# Mutating a minibinder against a Rieske 2Fe-2S domain-containing protein

The target, a Rieske 2Fe-2S domain-containing protein from Acidobacteriota: MPCERRTFLQVAACFTLSAAALGLNAADTAALPITEGDGQQSGNEVRYPIPPSDGVTIDRKVQVIIVRYQSHLYAFNLACPHENNVLKWLPKDGRFQCTKHDSQYTPVGVYTSGRATRNMDRLGVRRDGDTLVVELDKFYQSDKNSAGWAAAVVAL

The starting 79-residue minibinder: DEFDEEMEEMAKSMMITLSYLFYLKSKLKKLKKEEKKKPSKKIKKKIKIYKSMFLTAKIKFLKMLKNFYKKGIEHWNNQ

This is the structural model for those sequences.
Amino acid sequence: MPCERRTFLQVAACFTLSAAALGLNAADTAALPITEGDGQQSGNEVRYPIPPSDGVTIDRKVQVIIVRYQSHLYAFNLACPHENNVLKWLPKDGRFQCTKHDSQYTPVGVYTSGRATRNMDRLGVRRDGDTLVVELDKFYQSDKNSAGWAAAVVAL
Amino acid sequence: DEFDEEMEEMAKSMMITLSYLFYLKSKLKKLKKEEKKKPSKKIKKKIKIYKSMFLTAKIKFLKMLKNFYKKGIEHWNNQ
């Protein structure tokens, strides 16, 4: 279908109205600040204070990414699913991106474009009082265990 | 042309994700009604999982929508 400017605007408006009907807020894609993490490791567990606000924490020592987004906590492997290159967070763009290739992901680890064949890999997480416990021995790949991947979350 | 094909593919992906969002919202509404009538740990856990799925799909859709606008605006600015 040829995409005239009017057709483009009509389609975009349709999607925007549908988002409004679902109660979605455009601010939900706002940039998240990044901080460096220094978790306390004991065996296969790493402990972090629960972040007080939305943001991305990267702990390069244990190669873990922590995301707080809209009252949910996630932990990811710092390695990109494509060739295990290191992931970086682009605060202004609100996405994760592979440092070597153009694989891109949402703040909650969902693949959007590039050479990767799956979402960012999630680690097991649980809440223990005011701490987030990341379970390094619980590793979920979205193409091998989609249910485990989806459940690897702490709701606040 | 290449632009038309790209925009059509983006729109198809957005429609799929949007349909999924409406499904999840409907499912959550039913689960919350059920919880109000018969609260349990099992139904609370199910609601938690569906809320996480909804948030995941929401972020995906909003990113796709942002990219859809960006690609269209860039195209028309280069005409």

Every structure and outcome described here was predicted by computation, and none was measured in an experiment.

1. With serine in place of the binder's Glu8, predicted binding was about as strong as in the starting design, which remained the baseline. Both side chains, on helix 1, only grazed target Met1, so there was probably little to gain or lose.

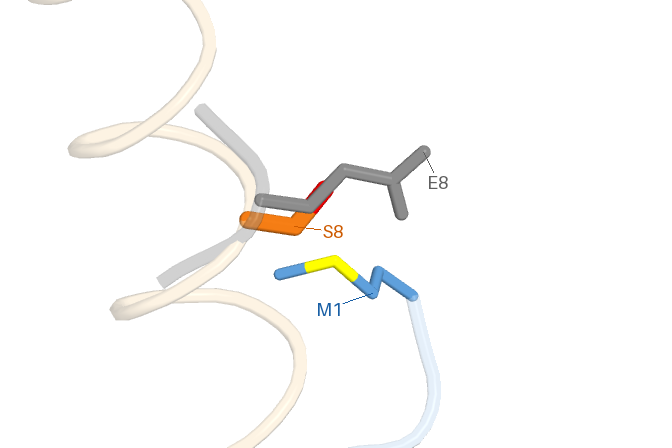
Serine in place of Glu8 near target Met1, with the old side chain gray, the new one orange and target residues blue. Each close-up shows one of several predicted models, with close polar atoms joined by dashes; the discussion ignores those that don't recur across predictions.

2. The mutant with leucine in place of Phe22 and methionine in place of Ile59 was predicted to associate less readily than the baseline. Phe22, on helix 1, had rested against target Leu22, and Ile59, on helix 2, against target Tyr69, Thr106 and Val108. The mutant could not be placed reliably, leaving its contacts and each mutation's role unknown.

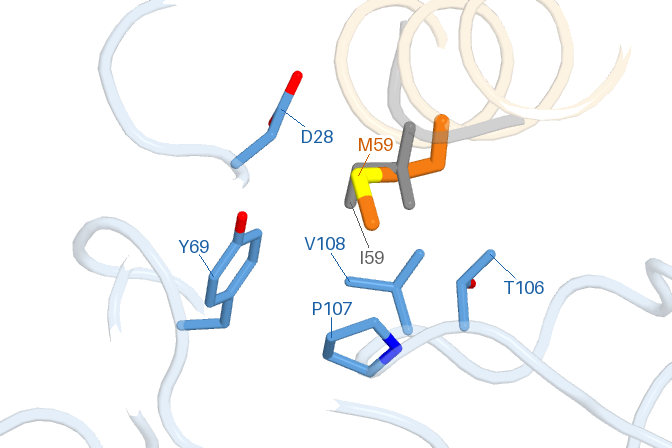
Methionine in place of Ile59, with target Tyr69, Thr106 and Val108.

3. For valine in place of Lys48, computed binding was far stronger, and this mutant became the baseline. Both residues met target Ala155 from helix 2, but binder Ile49 now reached target Ala150, and binder Ser52 hydrogen-bonded to target Tyr74. A short, uncharged side chain may seat this stretch better on a nonpolar surface, although contacts farther along the helix were both gained and lost.

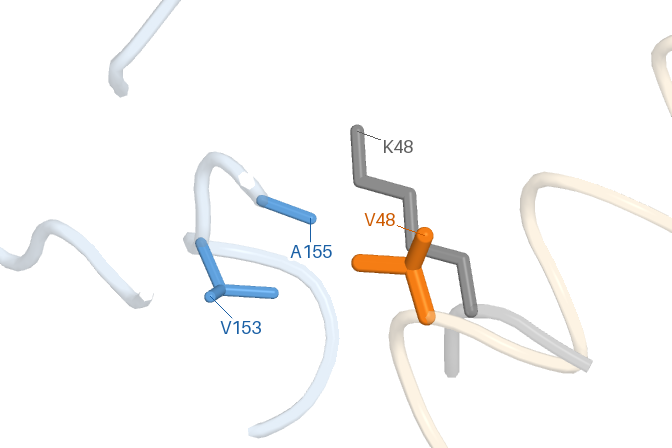
Valine in place of Lys48, with target Val153 and Ala155.

4. With methionine in place of Lys25 and isoleucine in place of Phe68, the modelled interaction was weaker than in the baseline. On helix 1, methionine still touched target Leu22 but could not donate lysine's hydrogen bond to the target's Ala21 backbone. On helix 2, the ring had covered target Phe8, Val11 and Ala12, whereas isoleucine reached only Phe8. Either loss could have mattered.

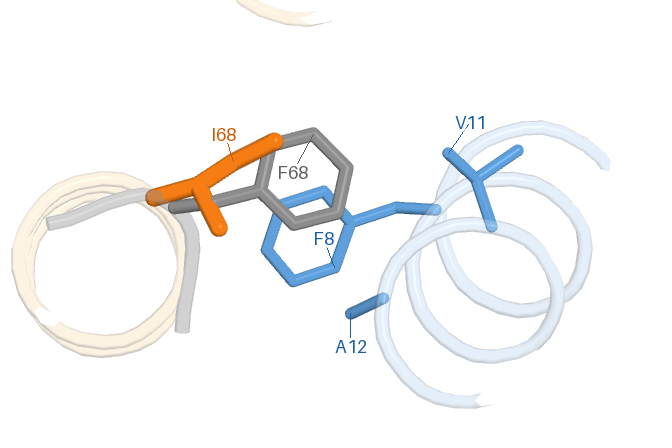
Isoleucine in place of Phe68, with target Phe8, Val11 and Ala12.

5. The mutant with tyrosine in place of Phe68 was expected to associate about as readily as the baseline, which was retained. Tyrosine lay across target Phe8, Val11 and Ala12 just as phenylalanine had, suggesting that the ring did the work and the hydroxyl added little.

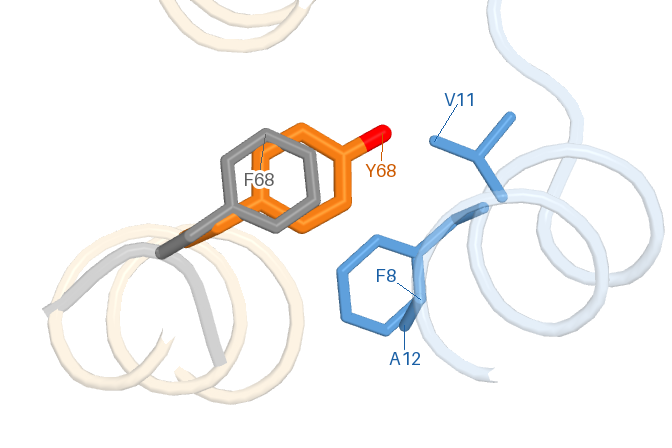
Tyrosine in place of Phe68, with target Phe8, Val11 and Ala12.

6. For valine in place of Leu21 and tyrosine in place of Ile59, predicted binding was far weaker than the baseline's. Leu21, on helix 1, had leaned on target Leu22, and Ile59 on the patch around target Tyr69. No dependable binding arrangement emerged. Tyrosine may be too bulky for that patch, but the shorter valine could also have contributed.

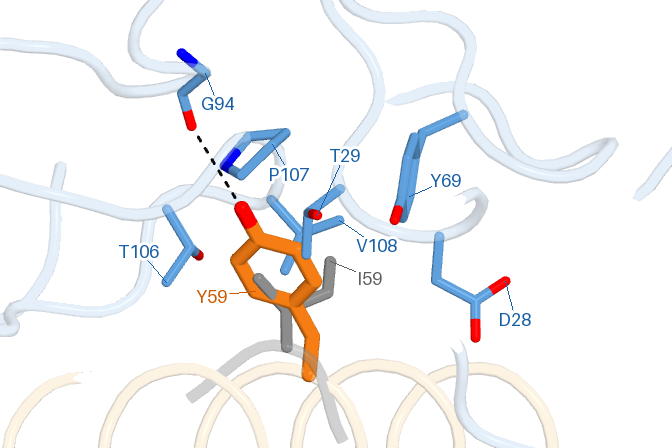
Tyrosine in place of Ile59, with target Tyr69, Gly94, Thr106 and Val108.

7. With phenylalanine in place of Trp76, the computed interaction was stronger, and the mutation was carried forward. Near the end of helix 2, the smaller ring gave up target Cys3 but kept target Glu4, Arg5 and Phe8. It may have let the helix settle closer, since the residue's backbone now hydrogen-bonded to target Arg5 and binder Ile73 reached target Phe8.

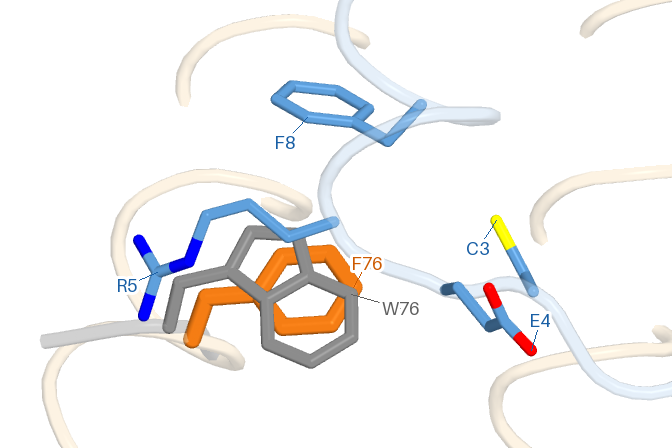
Phenylalanine in place of Trp76, with target Cys3, Glu4, Arg5 and Phe8.

8. The mutant with serine in place of Lys51 and alanine in place of Thr56 was predicted to associate more readily, and became the baseline. Serine hydrogen-bonded to target His72, which lysine had only brushed, while alanine largely withdrew from target Val108 and Val110. Also on helix 2, Val48 gained target Val153 and Ile59 gained target Pro107. Smaller side chains may have allowed a closer fit, though neither mutation was tested alone.

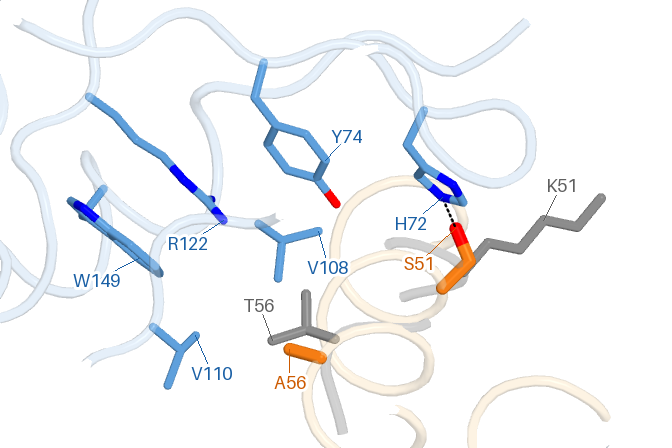
Serine in place of Lys51 and alanine in place of Thr56, with target His72, Val108 and Val110.

9. For glutamine in place of Ile59, modelled binding was far weaker than the baseline's. Glutamine kept target Tyr69, Thr106 and Pro107 but lost Val108, and hydrogen bonds from binder Lys45 to the target's Val153 backbone and from binder Ser51 to target His72 disappeared. Burying an amide against this largely nonpolar patch was probably costly.

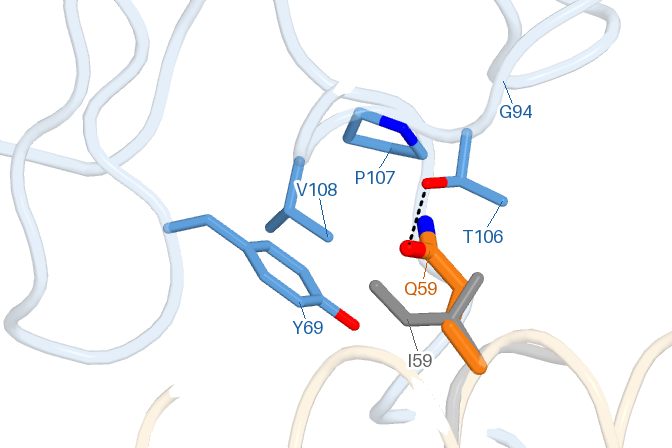
Glutamine in place of Ile59, with target Tyr69, Thr106, Pro107 and Val108.

10. With threonine in place of Met15, isoleucine in place of Leu55 and alanine in place of Lys58, predicted binding was stronger, and all three were kept. On helix 1, threonine scarcely reached target Phe15, where methionine had packed. On helix 2, isoleucine retained target Tyr69, Gln70 and His72 but not Val108, and alanine retained target Leu24 but not the hydrogen bond to Gln70. These losses do not explain the gain, which may have come from new packing of binder Phe54 against target Leu22 and binder Leu65 against target Phe15.

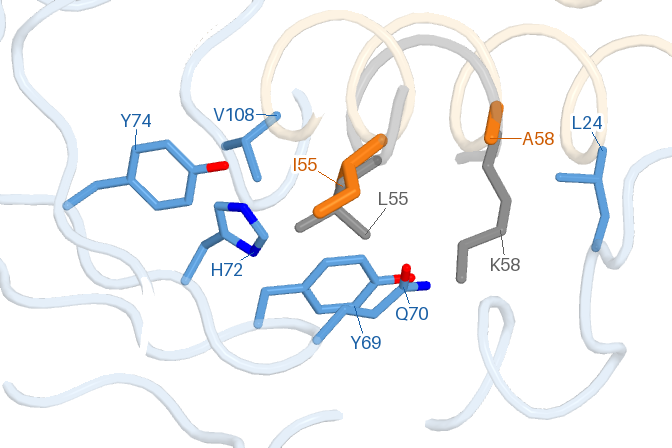
Isoleucine in place of Leu55 and alanine in place of Lys58, with target Leu24, Tyr69, Gln70 and His72.

11. The mutant with asparagine in place of Ser52 and arginine in place of Leu62 was expected to associate far less readily than the baseline. Both helix 2 residues added hydrogen bonds to the target backbone, asparagine at Ala150 and arginine at Leu24 and Asn25. However, asparagine lost serine's packing against target Tyr74, and binder Lys45 lost its bonds to target Ala151 and Val153. The new bonds apparently could not repay a disturbed fit, or a charge where leucine had met target Leu24.

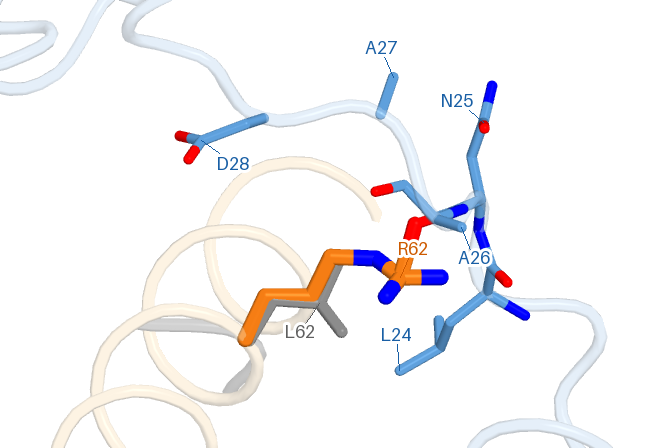
Arginine in place of Leu62, with target Leu24, Asn25 and Ala26.

12. For aspartate in place of Phe76, computed binding was weaker than the baseline's. The ring had spanned target Glu4, Arg5 and Phe8, whereas the small, charged aspartate made no lasting contact. Binder Phe3 and Asp4 also lost contacts with target Pro2 and Cys3, so the ring probably helped hold the target's N-terminal segment.

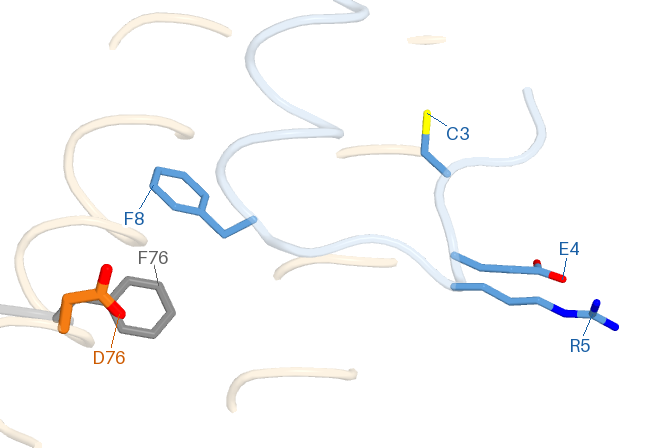
Aspartate in place of Phe76, with target Cys3, Glu4, Arg5 and Phe8.

13. With tryptophan in place of Met14, the modelled interaction was far weaker than in the baseline. Either residue met target Phe15 from helix 1, but binder Ala11, Phe54 and Ile73 lost target Phe15, Leu22 and Phe8, respectively. Although binder Phe61 gained contacts, the rigid indole may have disrupted packing that flexible methionine accommodated.

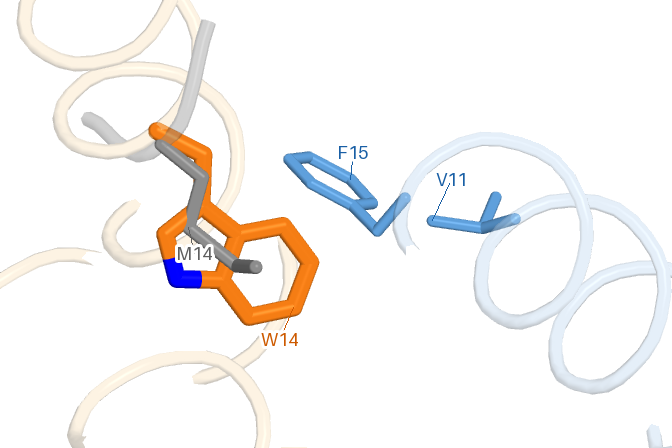
Tryptophan in place of Met14, with target Val11 and Phe15.

14. The mutant with valine in place of Phe68 was predicted to associate less readily than the baseline. Like isoleucine earlier, valine kept target Phe8 but missed Val11 and Ala12. Binder Ile73 also left target Phe8, and binder Phe76 lost its hydrogen bond to target Arg5. Spanning this target helix seemed to require a ring's reach.

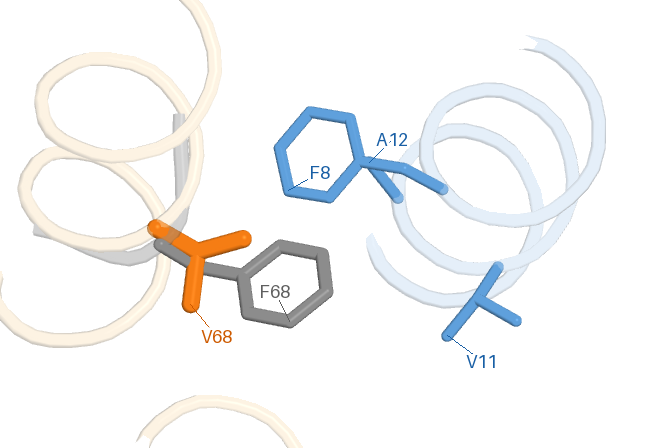
Valine in place of Phe68, with target Phe8, Val11 and Ala12.

15. For valine in place of Ala11, glutamate in place of Leu21 and serine in place of Lys25, computed binding was roughly on par with the baseline, which stood. Valine kept the contact with target Phe15 and glutamate that with target Leu22, while serine lost lysine's hydrogen bonds to the target's Ala21 and Leu22 backbone. These helix 1 positions appeared tolerant, though opposing effects may have cancelled.

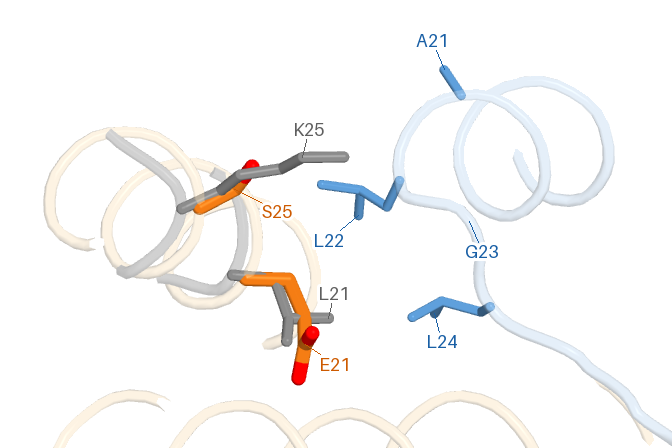
Glutamate in place of Leu21 and serine in place of Lys25, with target Ala21 and Leu22.

16. With methionine in place of Val48 and tyrosine in place of Ser52, predicted binding was far weaker than in the baseline. The binder shifted on the target. Methionine lost valine's hold on target Val153 and Ala155, and tyrosine merely skimmed target Ser53, without serine's hydrogen bond to target Tyr74. This stretch of helix 2 probably had no room for the larger pair.

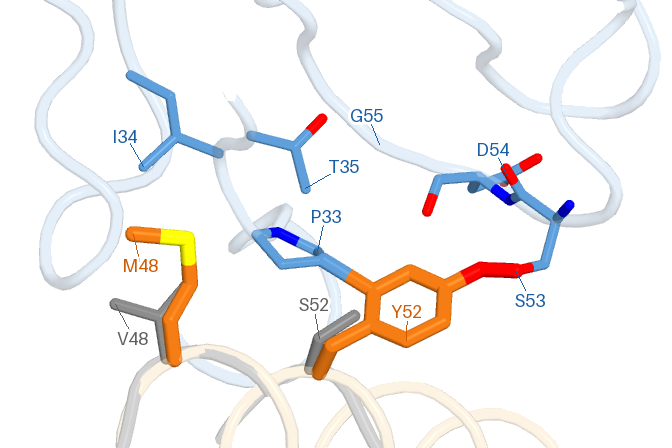
Methionine in place of Val48 and tyrosine in place of Ser52, with target Ser53, Asp54 and Gly55, and the old binder overlaid on the new pose.

17. The mutant with leucine in place of Phe3 was expected to associate less readily than the baseline. At the start of helix 1, phenylalanine had rested on target Cys3, whereas leucine met target Thr7 and Phe8. Binder Asp4 lost its packing against target Pro2 and Cys3 and its hydrogen bond to the latter's backbone, which may explain the decline.

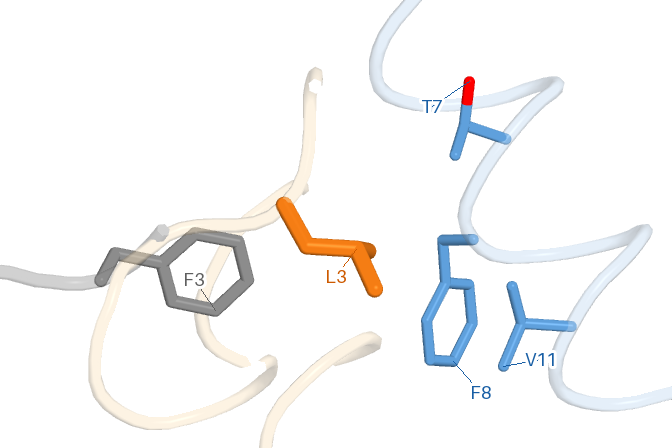
Leucine in place of Phe3, with target Thr7, Phe8 and Val11, and the old binder overlaid on the new pose.

The best design was mutant 10, carrying Thr15, Val48, Ser51, Ile55, Ala56, Ala58 and Phe76. It had a confidently modelled interface and was predicted to bind far more strongly than the starting design.

Its sequence: DEFDEEMEEMAKSMTITLSYLFYLKSKLKKLKKEEKKKPSKKIKKKIVIYSSMFIAAAIKFLKMLKNFYKKGIEHFNNQ

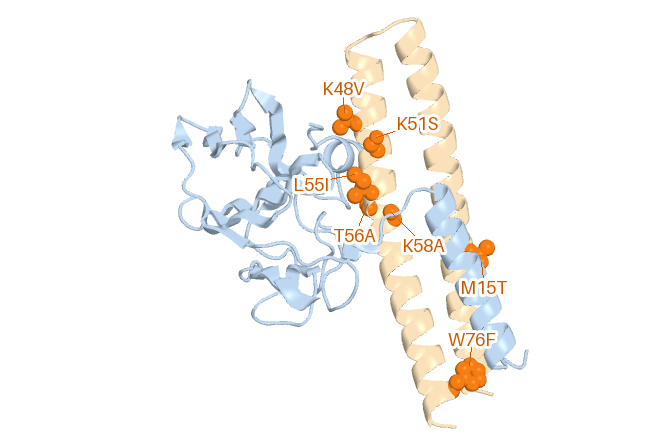
The final complex, with the target pale blue, the binder pale orange and side chains that differ from the start as orange spheres.

The predictions favored a largely nonpolar interface with closely matched side-chain sizes. Against the target's N-terminal segment, they favored aromatic binder residues: phenylalanine at 3 and 76, and phenylalanine or tyrosine at 68. Binder Met14 suited target Phe15. Along helix 2, they favored compact Val48 against target Val153 and Ala155, small Ser52 bonded to target Tyr74, and hydrophobic Ile59 against target Tyr69, Thr106, Pro107 and Val108. Binder Ser51 with Ala56, and Thr15 with Ile55 and Ala58, were favored as groups.

The mutations to avoid, by these predictions, were glutamine at binder position 59, aspartate at 76, tryptophan at 14, and branched aliphatic residues at 3 or 68. Both mutants that enlarged position 52 also fared far worse, though each carried a second mutation, and new hydrogen bonds did not rescue the one with asparagine.